# Fitting a nanobody to the strands and helix of a crystallin domain

The surface covered in this study is a patch of beta strands, loops and a short helix on a beta/gamma crystallin 'Greek key' domain-containing protein from Aspergillus. It mixes hydrophobic and polar side chains with glycines, which leave the backbone open to approach.

Target sequence: MVKVSQLTPLAAVLSGLASAASAQIGFCTDVNFGGTCINFPIVSDTCVDFKGGLTLLYHEVSSVIVPAGFICELYHDYGCTSSSITLLQGRWKGLFSVPNGSGSTMNFNDLTASFSCSPI

Starting nanobody (VHH), 118 residues: EVQLQASGGGLVQPGGSLRLSCAASGITFRIFVMSWYRQAPGKQREVVATILFFGWPIYQDSVEGRFTISRDMAKNTVYLQMNSLKPEDTAVYFCNAYDIVRNSEEYWGQGTQVTVSS

Predicted complex (target, then binder):
């Protein structure tokens, strides 16, 4: 399944209702929000490594929920470095084919070691 | 400075229960991921249970349903309630705090021995 993500707000990425909810990014270890899921509070513009107790997520993330009002980048290596994908607000049921900003897609399933989110 | 003090280990029979405690200081106003790890002789240290500051627990498959991680916000203490203990749970248990804001800062408590005697 190919999923297209745009950096523009709204129409190409379904945003969840997420009304009034605290800003949290959701990570799940299987596609379609399966496996082990965790909601993580967003600290804007802060790189979070999947270390310590978060090692359970290291290179295991298969689906993601990005809350309204945020854009998040997921990175292959610690420290928010190396290859990455950018996820607009919405429910990303799989990461096997994520737009890469050049008109193509890339597979980022089970490849995330760090992430950061910024308000939009 | 972050300091973690783990306690509550001991010797129990199979099927028994123990409750581990990890008293933390120096972690006010920070977002920490709190975890329990264990290390059996000759094995690598492994994460057993994790709890976010907001109370979201995650468990290793082998302990899910038997172990419960929780915390007392007023006492700055994280607990691991271990029920239905098995000989394979024998290990030194460690408390860990991971500071997501300061990127890769981990803090470890001293270990507490849990022995499940068959």
């Amino acid at each position: 399944m190919v999923k297209v993500s745009q950096l523009t707000p709204l129409a190409a990425v379904l945003s969840g209702l997420a009304s009034a909810a605290s800003a949290q990014i959701g990570f799940c270890t299987d596609v379609n929000f399966g496996g082990t899921c965790i909601n993580f509070p967003i600290v804007s513009d802060t790189c979070v490594d999947f270390k310590g107790g978060l090692t359970l997520l290291y290179h295991e993330v298969s689906s993601v929920i990005v809350p309204a009002g945020f854009i998040c980048e997921l990175y292959h290596d610690y420290g928010c470095t190396s290859s990455s994908i950018t996820l607009l607000q919405g429910r990303w049921k799989g990461l096997f084919s994520v737009p890469n900003g050049s008109g193509s897609t890339m597979n980022f399933n089970d490849l995330t070691a760090s992430f950061s989110c910024s308000p939009i | 400075e972050v300091q973690l003090q783990a306690s509550g280990g001991g010797l129990v029979q199979p099927g028994g229960s123990l409750r581990l405690s990890c008293a933390a200081s120096g972690i006010t106003f920070r977002i920490f991921v709190m975890s329990w790890y264990r290390q059996a002789p000759g094995k690598q240290r492994e994460v057993v249970a994790t709890i976010l500051f907001f109370g979201w627990p995650i468990y290793q498959d082998s302990v899910e349903g038997r172990f419960t991680i929780s915390r007392d916000m007023a006492k700055n203490t994280v607990y691991l309630q271990m029920n239905s203990l098995k000989p394979e749970d024998t290990a030194v248990y460690f408390c860990n705090a991971y500071d997501i804001v300061r990127n890769s800062e981990e803090y470890w408590g001293q270990g507490t021995q849990v022995t499940v005697s068959s």

Nothing here is measured: all structures and effects on binding are computed predictions. Residues are numbered sequentially along each chain, without an antibody numbering scheme. Each mutant is compared with the parent sequence, meaning the best design so far. The first parent is the starting nanobody, which cannot be placed reliably on the target.

## The binding loops: CDR1, CDR2 and CDR3

Val33His, in the binder's CDR1, is a predicted regression from the parent sequence. A small hydrophobic side chain becomes a polar ring, but neither version has a dependable placement, so contacts cannot explain the loss. Val33 stays.

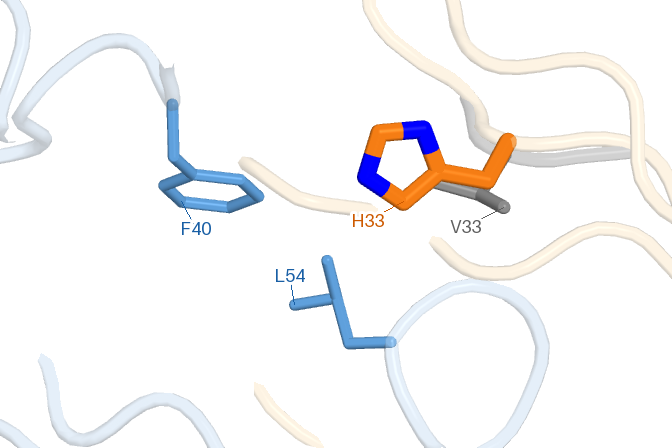
Val33His near target Phe40 and Leu54, with the old binder laid onto the new pose, the old side chain gray, the new one orange and target residues blue. These views use one predicted model apiece and draw its polar contacts as dashes; a bond that most other predictions lack is treated as absent in the text.

According to the prediction, Phe54Tyr in CDR2 with Tyr98Phe and Ile100Gln in CDR3 makes the binder worse at holding the target. One ring gains a hydroxyl, another loses one, and a hydrocarbon side chain becomes an amide. Placement remains uncertain, and the swaps are dropped without a clear culprit.

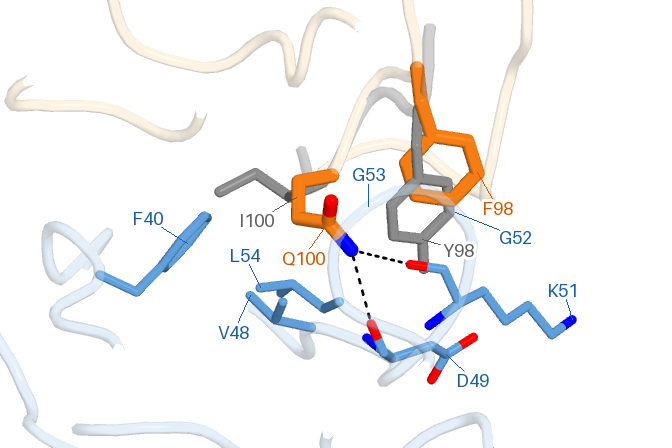
Ile100Gln and Tyr98Phe, with target Phe40, Val48, Asp49 and Lys51 through Leu54.

Predicted affinity after Tyr98Val alone is reduced. This CDR3 swap gives up both an aromatic ring and a hydroxyl, though without a trustworthy pose we cannot say which matters. The binder keeps Tyr98.

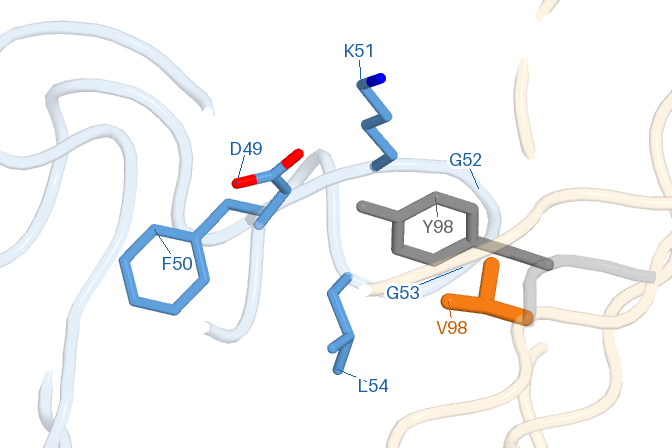
Tyr98Val beside the target stretch from Asp49 to Leu54.

The combination of Ser35Tyr, Ile58Phe and Glu106Gly is unfavorable for modelled binding. It adds bulky rings to CDR1 and CDR2 and removes a charged side chain from CDR3. There is still no settled interface to interpret, and the starting design remains the parent sequence.

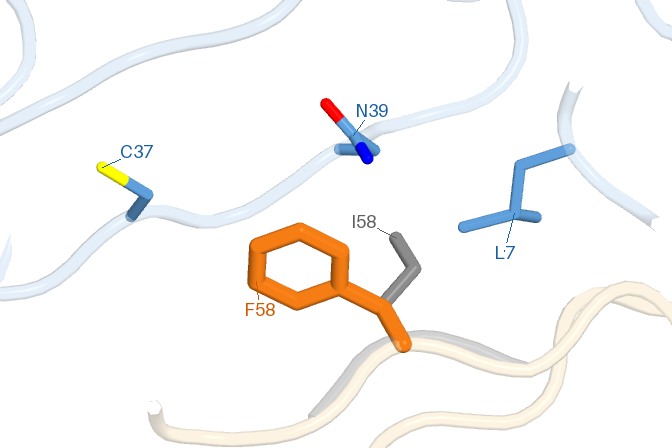
Ile58Phe with target Leu7, Cys37 and Asn39, the old binder laid onto the new pose.

The computed outcome of Ile58Leu for engagement of the target is an improvement. The binder now has a credible placement, in which Leu58 of CDR2 rests against target Thr36, Ile38 and Leu56. Leucine has the same atoms as isoleucine but branches farther from the backbone, which may help it fit between the target's strand and helix. This swap is carried forward.

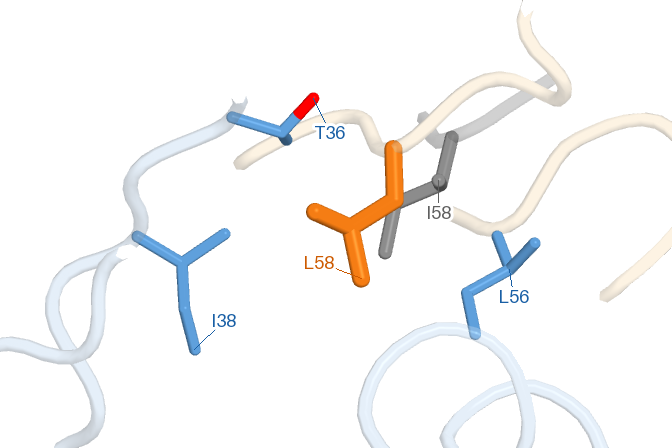
Ile58Leu with target Thr36, Ile38 and Leu56.

## The target's helix and the Phe40 patch

Ser35Gln versus the parent sequence: far weaker predicted binding. Ser35 in CDR1 only grazes target Gly53, at the start of the helix, and with glutamine the binder loses its defined placement. There may be little room here for a longer side chain, which would also fit the earlier mutant containing Ser35Tyr. Serine stays.

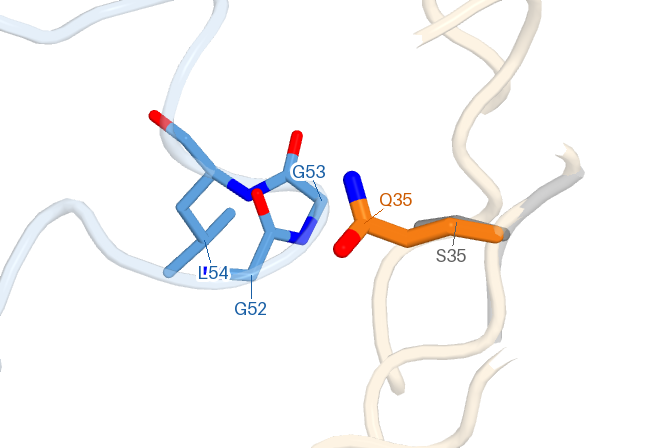
Ser35Gln with target Gly52, Gly53 and Leu54, the mutant laid onto the earlier design's pose.

Tyr59Val with Ile100Glu is a large predicted regression from the parent sequence. Beforehand, binder Tyr59 brushes target Leu56 and binder Ile100 lies against target Phe40 and Val48. Afterward, no pose is reliable. A charge on that hydrophobic patch could be costly, but so could the loss of the tyrosine, and neither swap is kept.

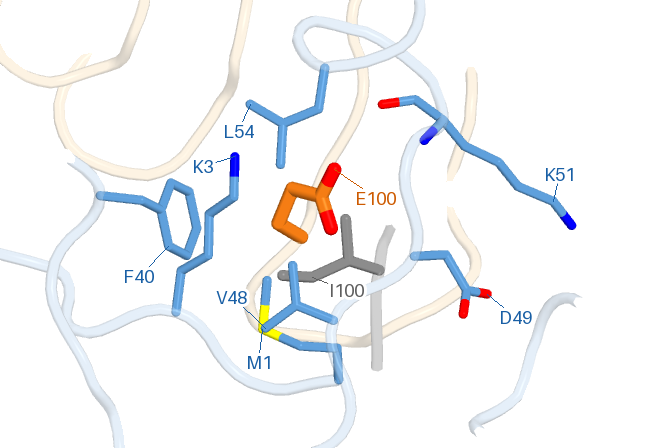
Ile100Glu with target residues including Phe40, Val48, Asp49 and Lys51.

According to the prediction, Phe53Gln with Phe54Leu makes the binder far better at holding the target. In CDR2, Phe53 has no consistent partner, whereas Gln53 lies against target Phe40 and Pro41. Binder Phe54 meets only target Pro41, while its leucine replacement also reaches Gln24 and Asn39. Slimmer, more flexible side chains may settle onto these strands more easily than adjacent rings. The swaps share the credit, and both enter the parent sequence.

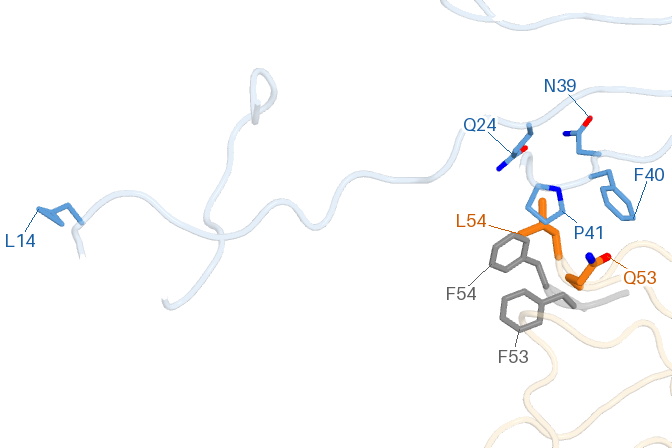
Phe53Gln and Phe54Leu with target Leu14, Gln24, Asn39, Phe40 and Pro41.

Modelled affinity after Leu58Phe and Ile100Tyr is greatly reduced. At binder position 58, phenylalanine keeps target Ile38 and Leu56 but loses Leu57. At position 100, tyrosine keeps target Val48 but loses Phe40. Binder Leu52 picks up Phe40, yet Gln53 leaves both its partners and binder Leu54 leaves target Gln24. The larger rings may disturb how CDR2 sits, and both are discarded.

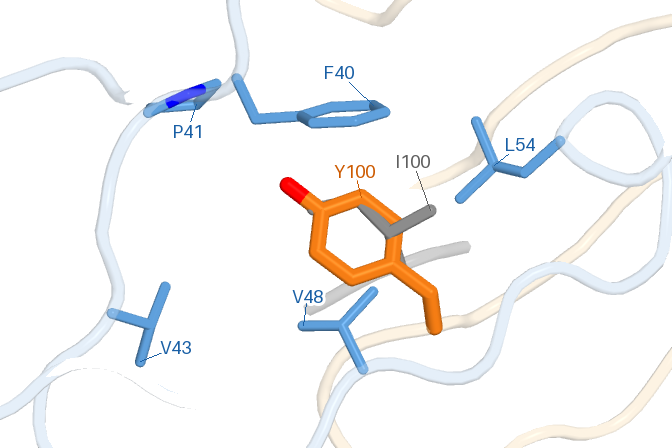
Ile100Tyr with target Phe40, Pro41, Val43, Val48 and Leu54.

## CDR2 along the target's strand

Together, Leu54Ala, Trp56Tyr and Ser104Gly are strongly unfavorable for predicted binding. Binder Ala54 only skims target Gln24 and Asn39 and no longer reaches Pro41. Binder Tyr56 retains target Ile38 and Asn39 but loses Cys37, and Gly104 lacks the serine's hydrogen bond to target Asp49. Each side chain shrinks, and gains elsewhere, including a hydrogen bond from binder Tyr37 to the backbone of target Gly53, apparently fail to compensate. The parent sequence stands.

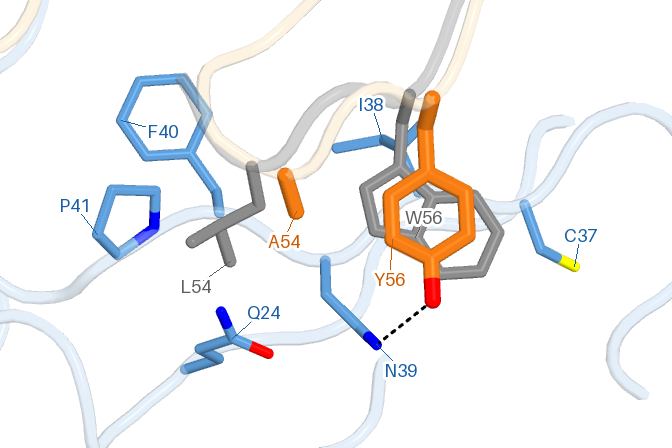
Trp56Tyr and Leu54Ala with target Gln24 and Cys37 through Pro41.

The computed outcome of Pro57Gly with Ile100Leu is a large loss of engagement. Binder position 57 stays at the fringe of the interface, and Leu100 meets target Phe40 and Val48 just as isoleucine does. However, the pose shifts: binder Gln53 loses target Phe40, and binder Leu54 loses target Gln24 and Asn39, while framework residues gain contact with target Gly53. Glycine may loosen CDR2, though the leucine could also contribute. Neither is kept.

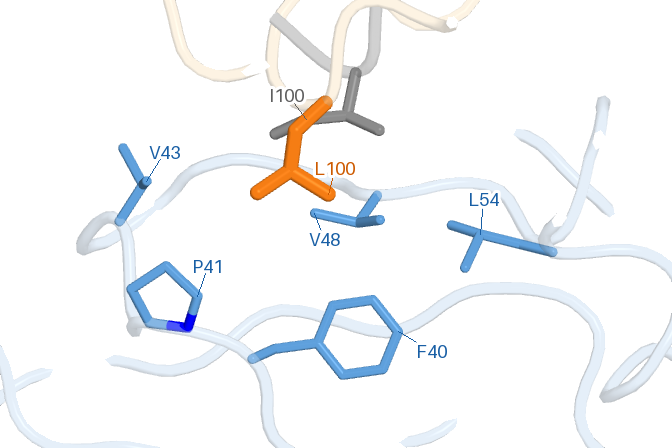
Ile100Leu with target Phe40, Pro41, Val43, Val48 and Leu54.

Trp56Asp versus the parent sequence: stronger predicted binding. The binder's tryptophan spreads across target Cys37, Ile38 and Asn39. Aspartate keeps the Ile38 contact and forms a hydrogen bond to the backbone of Asn39. A strand with an available backbone group may be better served by a short, well-placed polar partner than by broad aromatic coverage. Asp56 is carried forward.

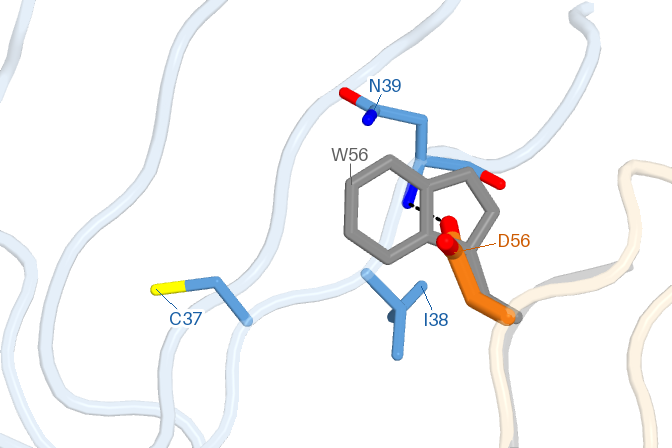
Trp56Asp with target Cys37, Ile38 and Asn39.

## Around target Phe40, Pro41 and Val43

The mutant with Ile31Glu, Phe32Tyr and Val101Leu shows essentially no predicted change from the parent sequence. The CDR1 positions make no lasting target contact in either form. In CDR3, Val101 grazes target Thr46, whereas Leu101 rests on target Val43. Binder Tyr37 gains a hydrogen bond to the backbone of target Gly53, while binder Asn103 loses one to target Asp49. These changes may offset each other, and the mutant is not adopted.

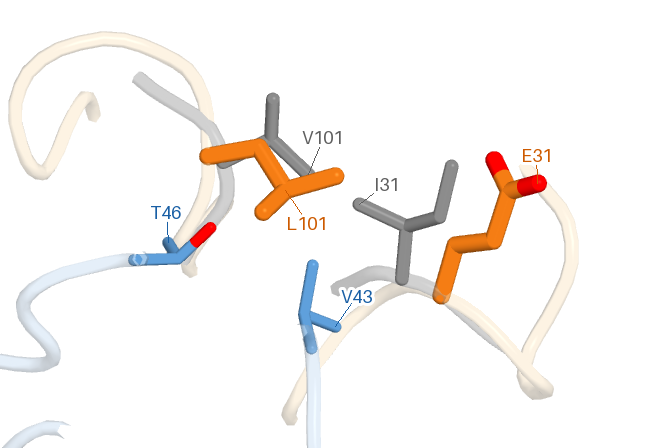
Val101Leu and Ile31Glu with target Val43 and Thr46.

According to the prediction, Pro57Thr, Ile100Ala and Val101Leu together make the binder better at holding the target. Thr57, like proline, only brushes target Thr36 and Ile38. Ala100 eases off target Phe40, while Leu101 trades valine's faint touch on Thr46 for contact with Phe40 and Val43. Binder Val33 gains target Gly53, although Asn103 again loses its hydrogen bond.

Leu101 brings no net gain in the previous mutant, so context seems to matter: a smaller neighbor may let it reach Phe40. That is an inference, since no swap is isolated. All three join the parent sequence.

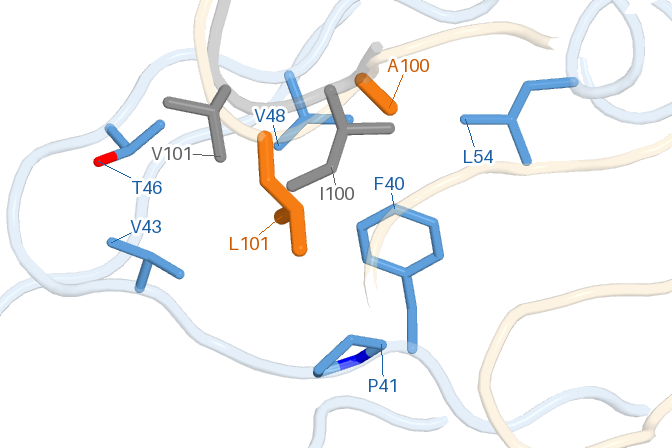
Ile100Ala and Val101Leu with target residues including Phe40, Val43, Thr46 and Val48.

Predicted affinity after Gln53Phe is reduced. Both binder side chains contact target Phe40 and Pro41, but with the ring restored, neighboring binder Leu54 loses Pro41. This reversal shows that glutamine is preferred in its own right in this background, perhaps because it leaves room for its neighbor. Gln53 stays.

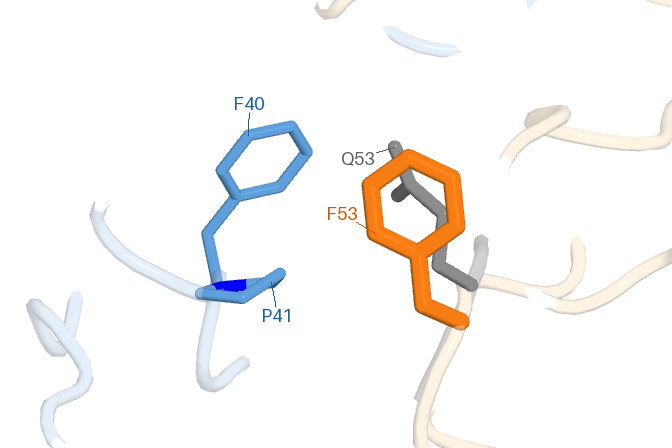
Gln53Phe with target Phe40 and Pro41.

## The target's glycines and the space between strand and helix

The set Thr50Leu, Gln53Phe and Asp56Gln is strongly unfavorable for modelled binding. Binder Leu50 still touches target Gly53 and adds Leu56, but lacks threonine's hydrogen bond to the Gly53 backbone. Binder Phe53 keeps glutamine's partners, and Gln56 bonds to the backbone of target Cys37 as well as Asn39 while giving up Ile38.

Elsewhere, binder Val33 loses target Gly53 and binder Leu54 loses target Gln24 and Asn39. New hydrogen bonds from binder Ser104 and Glu106 apparently cannot offset the losses. Phe53 is already a predicted liability, but the other swaps' shares are unknown. The set is dropped.

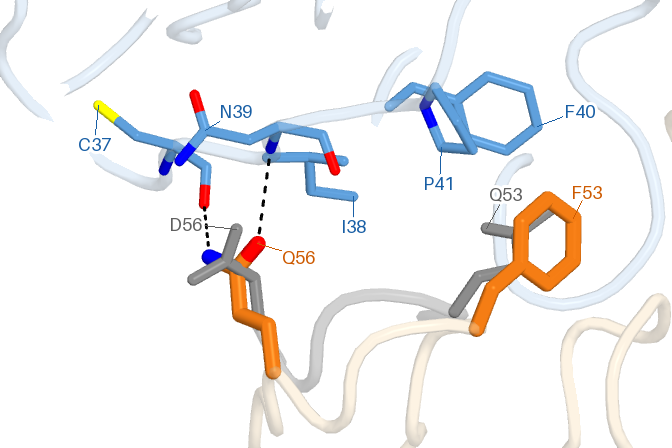
Asp56Gln and Gln53Phe with the target strand from Cys37 to Pro41.

The computed outcome of Glu106Gln for engagement of the target is about no change. Either side chain at this CDR3 position lies against target Gly52, suggesting that the contact does not need a negative charge. The parent sequence retains Glu106.

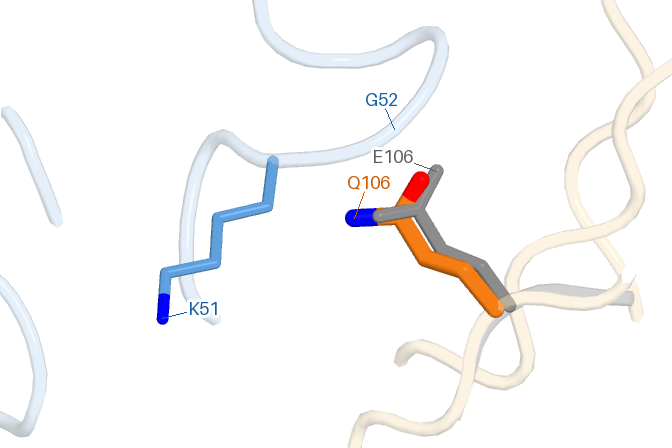
Glu106Gln with target Lys51 and Gly52.

Leu52Tyr with Leu101Ile versus the parent sequence: weaker predicted binding. Binder Tyr52 keeps target Ile38, adds target Gly53 and Leu54, and hydrogen-bonds to the Gly53 backbone. Ile101 preserves the contacts with target Phe40 and Val43. Despite further gains in CDR3, binder Val33 loses target Leu54, and binder Tyr37 loses both its packing and its backbone hydrogen bond at target Gly52. The new tyrosine may displace existing interactions, though its effect cannot be separated from that of Ile101. Both leucines stay.

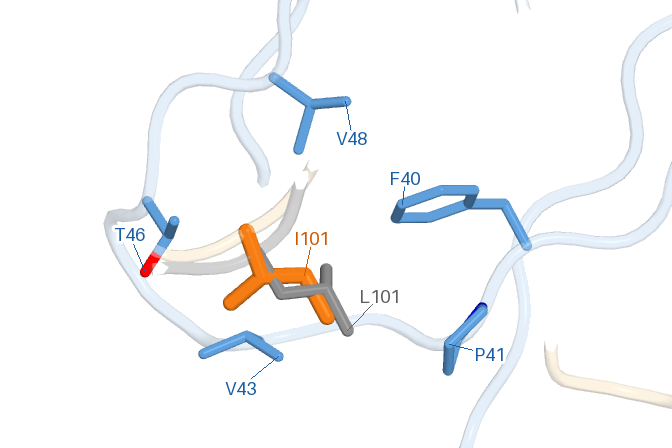
Leu101Ile with target Phe40, Pro41, Val43, Thr46 and Val48.

Leu58Val is a predicted regression from the parent sequence. Binder Leu58 spans target Thr36, Ile38, Leu56 and Leu57, whereas valine reaches only Thr36 and Leu56. Valine is shorter and, like the original isoleucine, branches next to the backbone, so both reach and shape probably matter here. Leucine is retained.

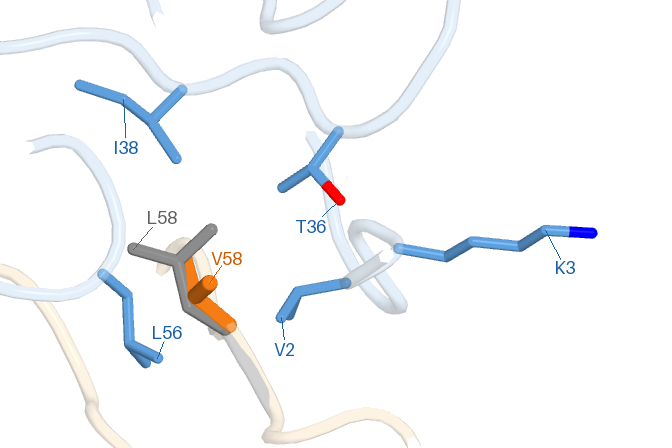
Leu58Val with target residues including Thr36, Ile38 and Leu56, the old binder laid onto the new pose.

## The whole interface

The best design overall carries Phe53Gln, Phe54Leu, Trp56Asp, Pro57Thr, Ile58Leu, Ile100Ala and Val101Leu. It is predicted to bind far better than the starting nanobody, and its interface is modelled with confidence.

Final sequence: EVQLQASGGGLVQPGGSLRLSCAASGITFRIFVMSWYRQAPGKQREVVATILQLGDTLYQDSVEGRFTISRDMAKNTVYLQMNSLKPEDTAVYFCNAYDALRNSEEYWGQGTQVTVSS

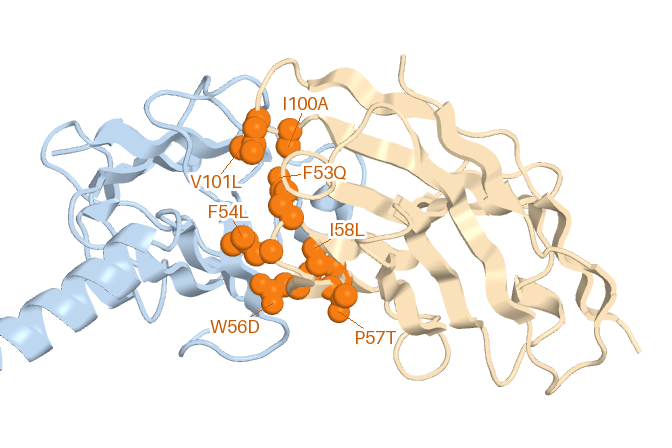
The whole final complex, with the target pale blue, the binder pale orange and side chains that differ from the start as orange spheres.

The predictions favor a binder whose CDR2 follows the target's strands with side chains of moderate size. The clearest preferences, each tested by a single swap, are leucine at binder position 58 to bridge strand and helix, aspartate at 56 to bond with the backbone of target Asn39, and glutamine at 53 against target Phe40 and Pro41. Grouped swaps also support leucine at 54, over target Gln24, Asn39 and Pro41, and a small residue at 100 beside a leucine at 101 that covers target Phe40 and Val43.

Around the target's helix and the loop before it, the favored design keeps its original residues. Binder Tyr37, Thr50 and Tyr98 hydrogen-bond to the backbone of target Gly52, Gly53 and Asp49, respectively, while binder Val33 and Val47 offer compact hydrophobic surfaces to the helix. Binder position 35 appears best kept small, and 106 accepts either an acid or an amide.

The predictions argue against phenylalanine at binder position 53 and valine or isoleucine at 58. Less directly, they disfavor rings at 52 or 58, charge or bulk at 100, glycine at 57 and loss of the hydroxyl at 50. On this surface they favor side chains that make their own contacts while leaving room for their neighbors to make theirs.